# Substitutions in a minibinder against a YhcG N-terminal domain-containing protein

The target is a YhcG N-terminal domain-containing protein from Burkholderiaceae: MTDNLPNGSWGEDYKRWLAELKQRVERARLRAATSVNRELVTLYWQIGREILDRQRRQGWGAGVIDQLATDLKAAFPDMRGFSPRNLKYMRALAQAWPDVEFVQQPAAQLPWFHLCTLLDKVKDQEQRSWYADKTLEHGWSRQVLTMQIETAANREPAAP

The starting design is a 67-residue minibinder: SKKEESVEELEEIAEEAEKMEPEPSRIFDLLMKAYDIATEFDPDDEEVHDAAEKAYKALIKQNKKLQ

The two are predicted to dock like this:
């Protein structure tokens, strides 16, 4: 094992590496301390991927959600968060955002309530992304997000 | 009723969040619980979702203290 620190003249590469490492350390600290929602929503996305994979690869049918809810409750008896309804939303999330880089999407910063609202009320994925961006930009509550979606739907039909 | 019990649970989460020492794992667990409770009810159920959003805000406020 060797440490190839330069003899003072290559300090720019080391300084750039150190700056990037410091930034990575700071980001990890902030993620652990200030990004609990992103961690939670990302976990929900990962669970949704597992559900889809089991249904596709192992032939598990309609009972997979209920079985998974039971197994997760058994594994984490002091936690609550794995109801069948919530697991169905996690699956829908992973279907809507299939990219493995979900954690980098604006949607990963939204409260789960907002994501469930988007999944329920907006079918077009580009519109979902637009509403996710606007929610973050304006700090919309779930109520305000819902109103924005419903107002836009009312304007698109021809006036009576 | 199930709704009244759920609102009480969400209010208890908000109260704990306001009193607790900030801790990432407890905040994570309580936020997960609040989300799970709320998803059992119709999105248009204002009483449940207002209580859930209050719990959410209290938990996020605690999470920010960890900065």
């Amino acid at each position: 094992m060797t440490d190839n620190l330069p003899n003072g003249s290559w300090g720019e590469d080391y300084k750039r590496w150190l700056a990037e490492l410091k930034q990575r350390v700071e980001r990890a600290r902030l993620r652990a301390a200030t990004s609990v929602n992103r961690e939670l929503v990302t976990l929900y996305w990962q669970i949704g991927r597992e559900i889809l994979d089991r249904q596709r690869r192992q032939g598990w049918g309609a009972g997979v959600i209920d079985q998974l809810a039971t197994d997760l409750k058994a594994a984490f008896p002091d936690m609550r968060g794995f109801s069948p309804r919530n697991l169905k939303y996690m699956r829908a999330l992973a279907q809507a955002w299939p990219d493995v880089e979900f954690v980098q999407q604006p949607a990963a910063q939204l409260p789960w309530f907002h994501l469930c609202t988007l999944l329920d009320k907006v079918k077009d994925q580009e519109q979902r992304s637009w509403y996710a961006d606007k929610t973050l930009e304006h700090g919309w509550s779930r109520q305000v997000l819902t109103m924005q979606i419903e107002t836009a739907a009312n304007r698109e039909p021809a006036a009576p | 009723s199930k709704k009244e019990e759920s609102v009480e649970e969400l209010e208890e989460i908000a109260e704990e969040a306001e009193k607790m020492e900030p801790e990432p794992s407890r905040i994570f667990d309580l936020l997960m619980k609040a989300y799970d409770i709320a998803t059992e009810f119709d999105p248009d159920d204002e009483e449940v979702h207002d209580a859930a959003e209050k719990a959410y805000k209290a938990l996020i406020k605690q999470n920010k203290k960890l900065q």

The binder's second helix lies across a largely hydrophobic target surface that includes Val36, Leu40, Tyr44, Trp112 and Phe113, beside a loop running from Met79 to Ser83. Its third helix reaches from target Arg142 to Ala33.

All structures and binding outcomes here come from computer prediction, with no laboratory measurement. Each candidate is compared with the working design, the best so far.

## I60F

Binder Ile60, in the third helix, only grazes target Val36 and Asn37. With phenylalanine here, predicted affinity falls. The ring packs on Asn37, but binder Glu53 loses its hydrogen bond to the target's Arg142 backbone, so the added bulk may shift the helix.

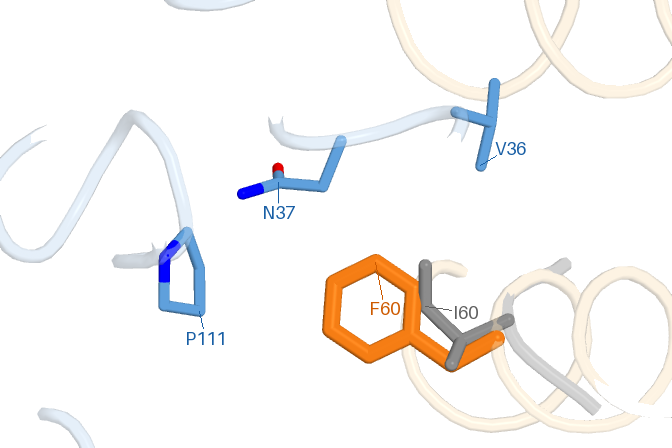
I60F near target Val36, Asn37 and Pro111, with the old side chain gray, the new one orange and target residues blue. Here and below, any dashes link polar atoms that lie close in one sampled model; the description keeps to bonds found in a majority of the models.

## E40D

Binder Glu40, in the second helix, hydrogen-bonds to target Ser83. Shortening it to aspartate leaves computed binding about the same. Asp40 gives up that bond and merely brushes target Arg85, which suggests the bond contributes little. The working design keeps glutamate.

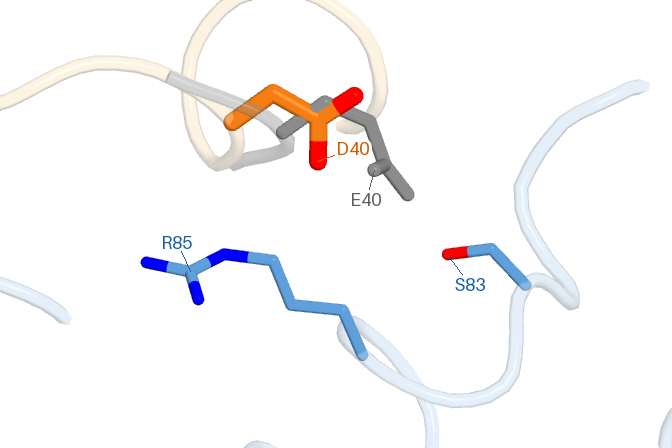
E40D beside target Ser83 and Arg85.

## M32L/N63Q

Binder Met32, in the second helix, packs on target Leu40, Tyr44, Met79, Gly81 and Phe82, while Asn63, in the third, rests on target Val36. The pair is predicted to boost binding and becomes the working design.

Leu32 occupies much the same patch, trading Met79 for Arg80, and Gln63 adds a hydrogen bond to the Val36 backbone. Leucine's lower flexibility or glutamine's longer reach could be responsible, but their effects cannot be separated. The gain comes although binder Asp36 loses its salt bridge to target Arg80.

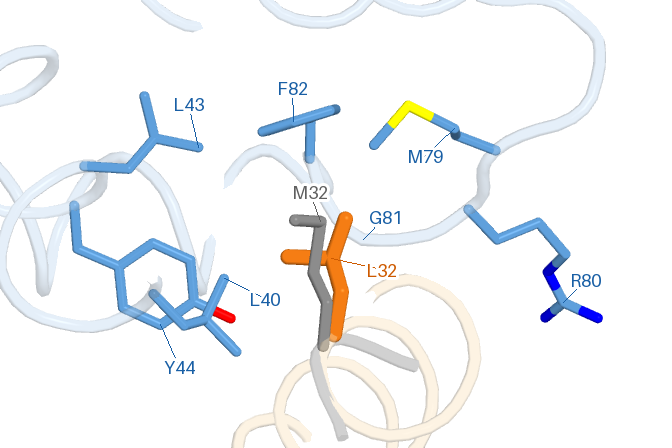
M32L among target Leu40, Tyr44, Met79, Arg80, Gly81 and Phe82.

## E53D

In the working design, third-helix Glu53 makes only glancing contact with target Phe113. The aspartate candidate is predicted to bind far worse. Asp53 has no lasting target contact, and binder Tyr56 comes off Phe113. Aspartate's weaker preference for helices may disturb this stretch.

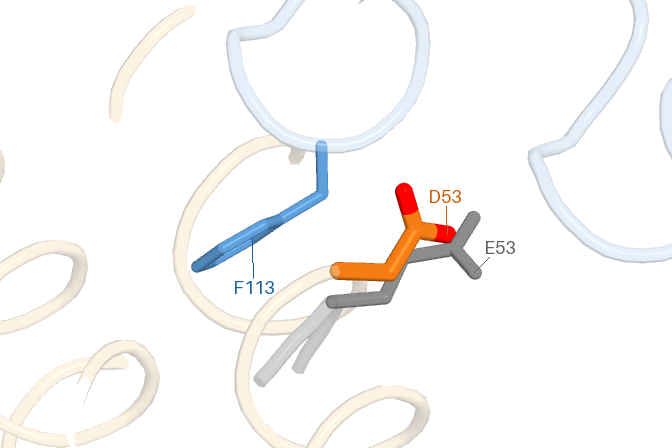
E53D beside target Phe113.

## T39D

Binder Thr39, in the second helix, packs on target Tyr89 and hydrogen-bonds through its backbone to target Arg85. Computed binding goes down sharply with aspartate, and the complex can no longer be modelled with confidence. A charge probably pays heavily for shedding water against this aromatic surface.

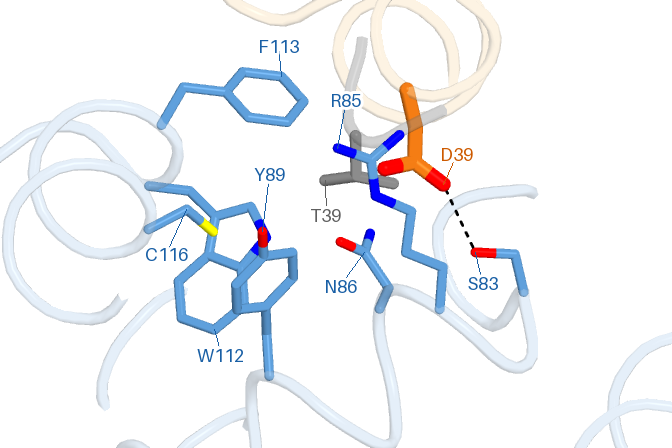
T39D near target Arg85, Asn86, Tyr89 and Trp112.

## Y35M/D36E

Binder Tyr35, midway along the second helix, packs on target Leu40, Tyr44, Pro111, Trp112 and Phe113, and hydrogen-bonds to Asn37 and the Trp112 backbone. Binder Asp36 lies on target Gly81 and hydrogen-bonds to Ser83.

This candidate is a much poorer predicted binder, with no reliable placement on the target. Methionine lacks the ring and hydroxyl, and glutamate may overshoot Ser83. Either could explain the loss.

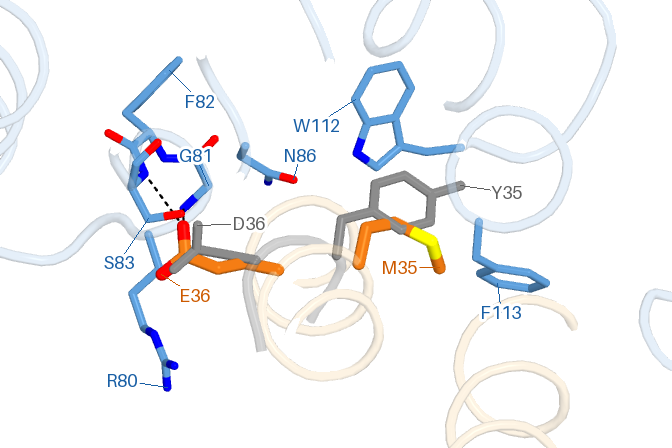
Y35M/D36E near target Gly81, Ser83, Trp112 and Phe113.

## L31V

Binder Leu31, in the second helix, packs on target Val36 and Leu40. Valine is predicted to diminish binding greatly. It touches the same residues, and binder Asp36 even regains its salt bridge to target Arg80, so the contacts do not explain the drop. A shorter, β-branched side chain may fill the space and support the helix less well.

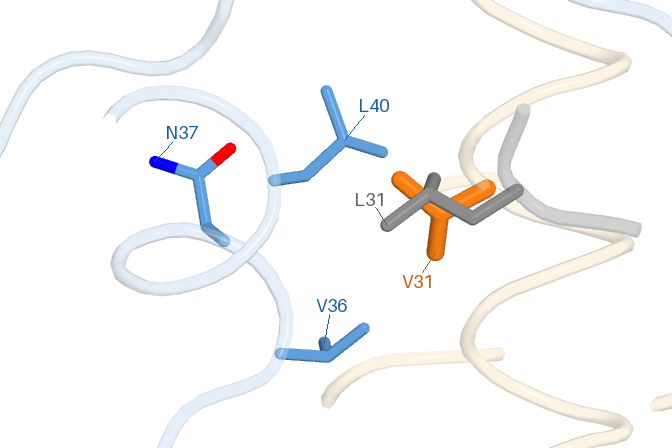
L31V against target Val36, Asn37 and Leu40.

## E9Q

Binder Glu9 reaches from the first helix to form a salt bridge with target Arg80. Predicted affinity falls with glutamine. Gln9 is similar in size but holds no steady contact with the target, which points to the negative charge as the useful feature.

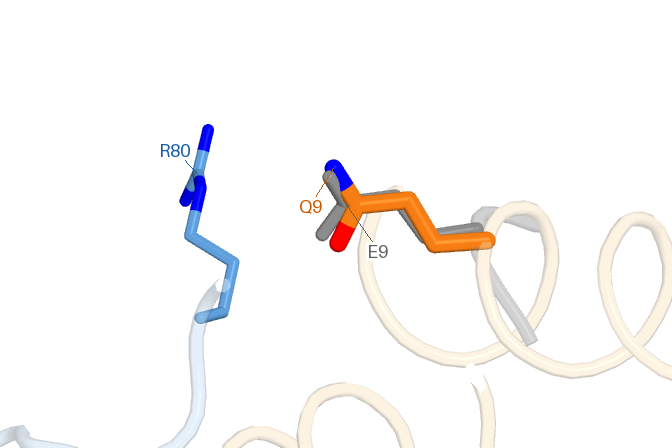
E9Q beside target Arg80.

## E53V

Binder Glu53, at the edge of target Phe113, now becomes valine. Computed binding goes down steeply, and the binding mode becomes uncertain. The old contact seems too slight to explain this. Like aspartate, valine is shorter and less suited to a helix, so length or helix stability may matter.

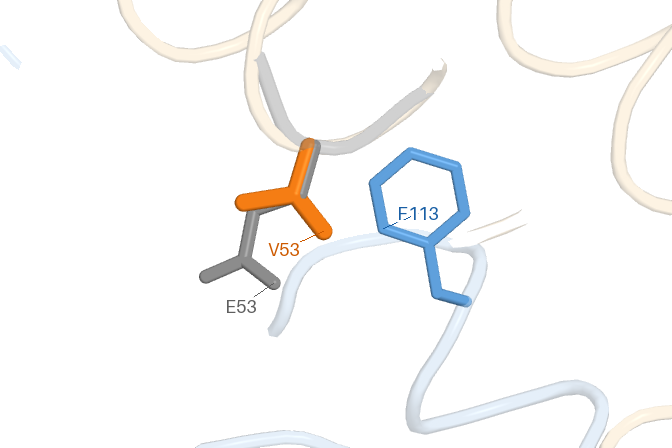
E53V, laid onto the earlier design's pose, beside target Phe113.

## E46D/Q63H

In the binder's third helix, Glu46 skims target Arg142 and Gln143, while Gln63 packs on target Val36 and bonds to its backbone. Together these substitutions are predicted to bind worse.

Asp46 forms a salt bridge with Arg142. His63 packs along target Thr34 to Val36 and bonds instead to the backbones of Ala32 and Ala33. These plausible contacts do not account for the decline, and neither substitution can be singled out.

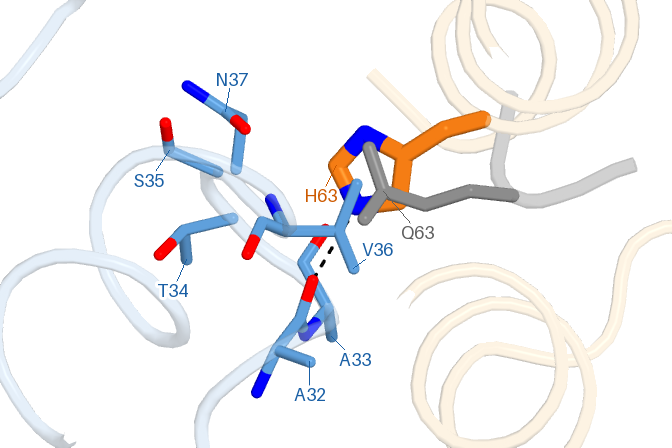
Q63H beside target Ala32 through Asn37.

## E9A/Y35R

This candidate replaces binder Glu9, the partner of target Arg80, and Tyr35, which sits against target Trp112 and its neighbors. Predicted affinity falls a long way, and no dependable pose emerges. Alanine cannot form the salt bridge, and arginine brings a charge into a largely hydrophobic pocket. Both may contribute.

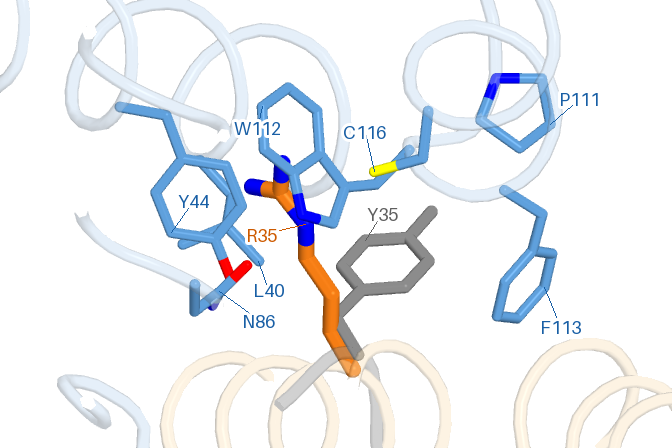
Y35R, laid onto the earlier design's pose, among target Leu40, Tyr44, Trp112 and Phe113.

## E46Y/I60Y

Binder Glu46 lightly touches target Arg142 and Gln143, and Ile60 lightly touches target Val36. Two tyrosines give a far poorer predicted binder whose position on the target is unresolved. Crowding at position 60 would agree with I60F, though removing the acid near Arg142 may also count.

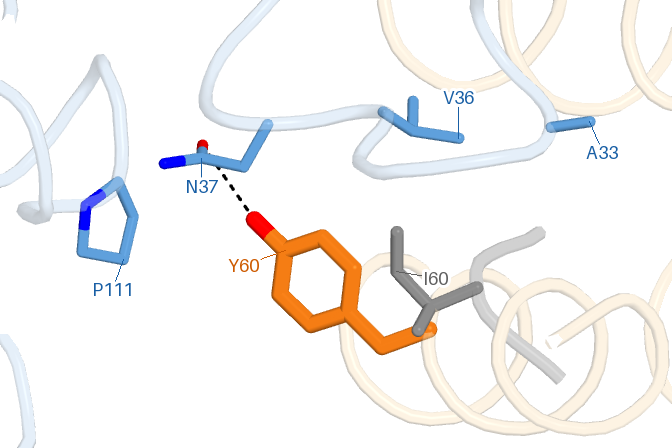
I60Y near target Ala33, Val36, Asn37 and Pro111.

## K64P

Binder Lys64, late in the third helix, has no persistent target contact. With proline, computed binding goes down. Pro64 makes no steady contact either, but it lacks a backbone NH and may distort the helix next to binder Gln63.

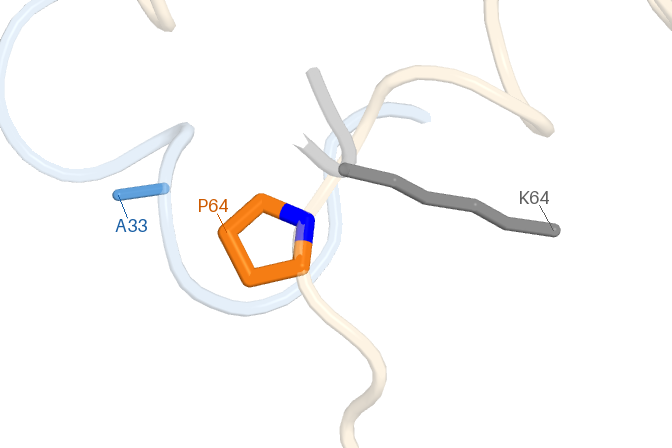
K64P near target Ala33.

## Y35F

Binder Tyr35 hydrogen-bonds to target Asn37 and the Trp112 backbone, and phenylalanine removes only its hydroxyl. The candidate is predicted to bind far worse, with no trustworthy pose. The ring alone appears insufficient: the hydroxyl probably satisfies polar groups within the pocket, something methionine and arginine may also fail to do.

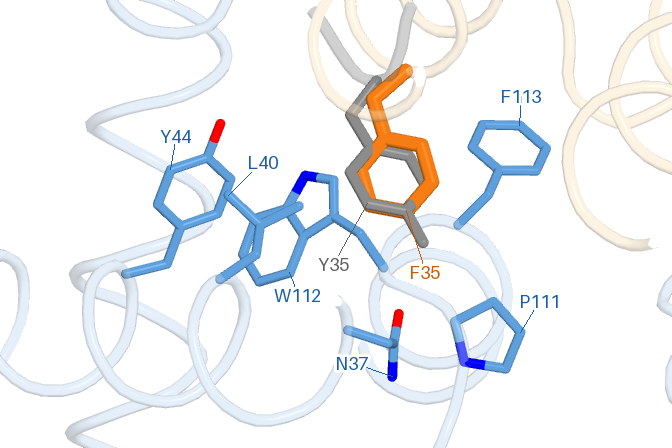
Y35F among target Asn37, Leu40, Tyr44, Pro111, Trp112 and Phe113.

## D36Y

Binder Asp36 sits against target Gly81 and bonds to both the backbone and side chain of Ser83. Tyrosine is predicted to diminish binding severely, leaving the arrangement of the complex in doubt. A compact carboxylate probably fits this loop in a way that larger side chains cannot.

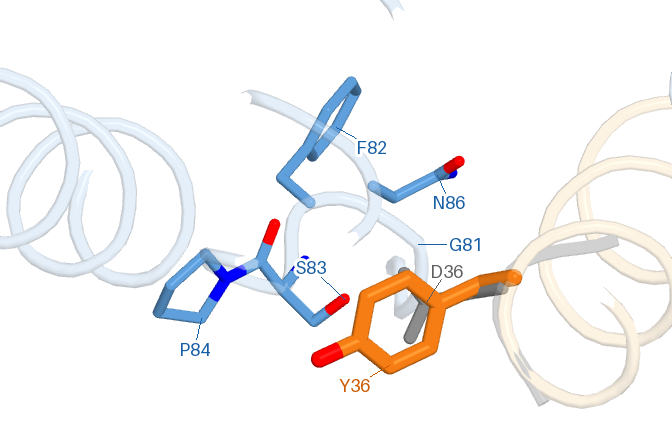
D36Y, laid onto the earlier design's pose, beside target Gly81 through Pro84 and Asn86.

## Q63L

Binder Gln63 both packs on target Val36 and hydrogen-bonds to its backbone. With leucine, predicted affinity falls sharply and the binder has no convincing placement. Asparagine, glutamine and histidine can all offer hydrogen bonds to this stretch of target backbone, whereas leucine may cover it without satisfying it.

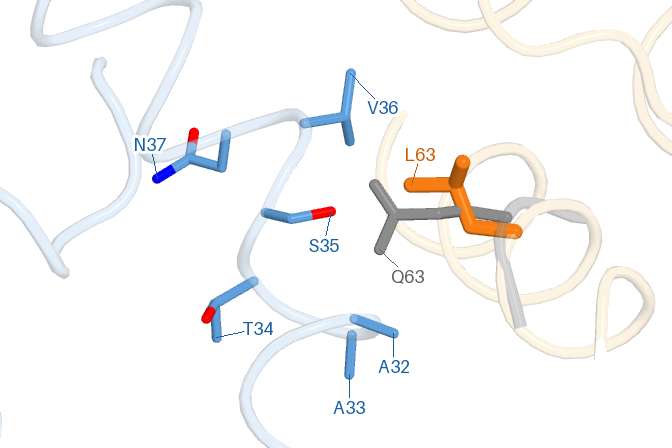
Q63L, laid onto the earlier design's pose, beside target Ala32 through Asn37.

## T39A

Binder Thr39, resting on target Tyr89 with its backbone bonded to target Arg85, is trimmed to alanine. Computed binding goes up, and this becomes the working design.

Ala39 keeps both contacts and adds packing on target Asn86, while binder Asp36 recovers its salt bridge to target Arg80. A small, helix-favoring methyl group may let the binder settle closer, consistent with the poor result for aspartate.

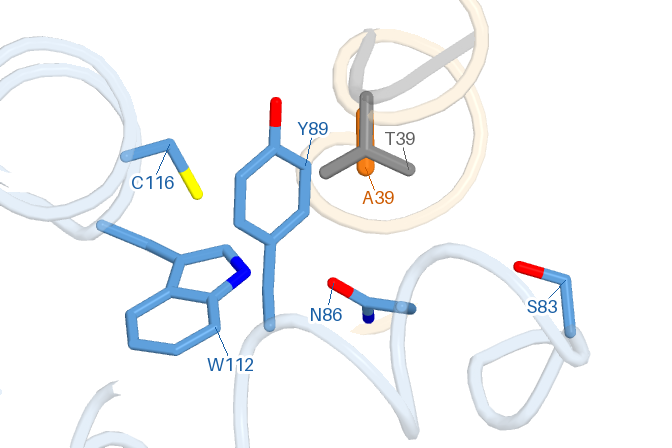
T39A near target Asn86, Tyr89, Trp112 and Cys116.

## S25E

Binder Ser25, early in the second helix, just reaches target Arg29. Predicted affinity is essentially unchanged with glutamate, and serine stays. Despite the opposite charges, Glu25 forms no stable contact, perhaps because it remains in solvent.

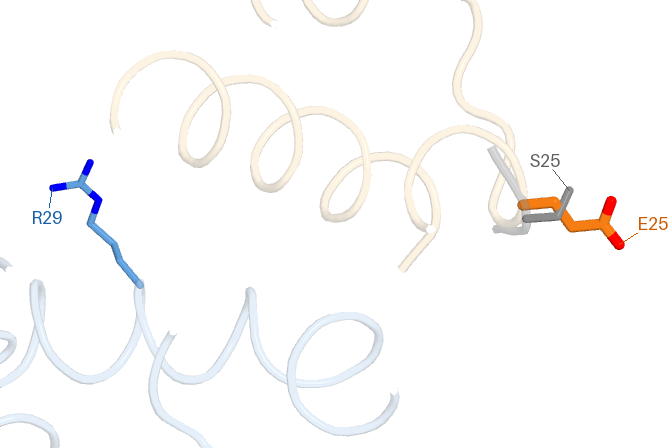
S25E near target Arg29.

## P43V

Binder Pro43, in the loop between the second and third helices, packs on target Asp120 and bonds through its backbone to target Arg142. The valine candidate is a better predicted binder and is carried forward.

Val43 retains those contacts and adds packing on target Cys116 and Thr117, while binder His49 gains contact with target Phe113. Removing the proline ring may let the loop seat a branched side chain against this target helix.

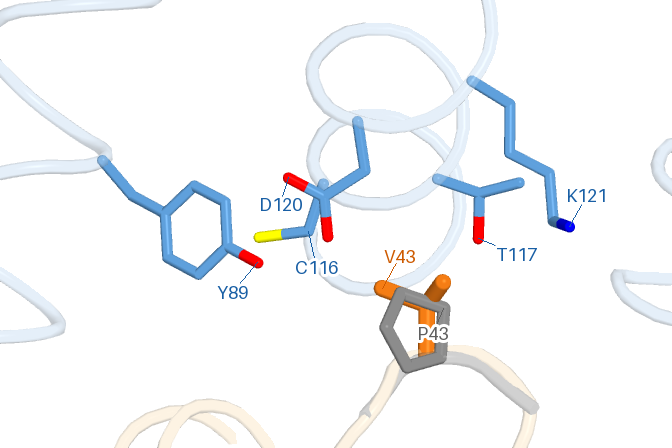
P43V near target Cys116, Thr117, Asp120 and Lys121.

## The resulting design

The best design carries M32L/T39A/P43V/N63Q and is predicted to bind far better than the start, with a confidently modelled interface: SKKEESVEELEEIAEEAEKMEPEPSRIFDLLLKAYDIAAEFDVDDEEVHDAAEKAYKALIKQQKKLQ

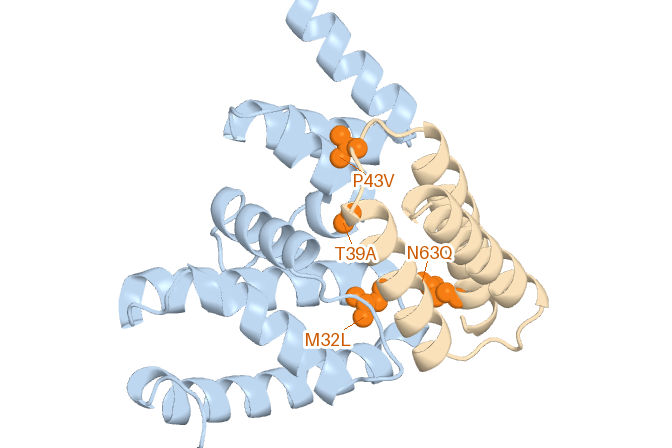
The whole final complex, with the target pale blue, the binder pale orange and side chains that differ from the start as orange spheres.

## What the target wants

The predictions favor a binder anchored by its second helix. Tyr35, hydroxyl included, belongs between target Asn37 and Trp112, with Leu31 and Leu32 covering the hydrophobic surface around target Leu40. Binder Asp36 suits the target's Ser83 loop, and Glu9 supplies a useful negative charge near target Arg80.

Further along, the predictions favor a small nonpolar residue at binder position 39, against target Tyr89, and valine at 43, against target Cys116 and Thr117. In the third helix they favor glutamate at 53 and a polar side chain at 63, with glutamine preferred, although its gain appears only together with Leu32. Positions 25 and 40 tolerate the acidic replacements tried.

The predictions argue against an acid at 39, an aromatic ring at 36 or 60, valine at 31, aspartate or valine at 53, leucine at 63 and proline at 64. Added contacts alone are a poor guide, since several candidates gain them while computed binding goes down.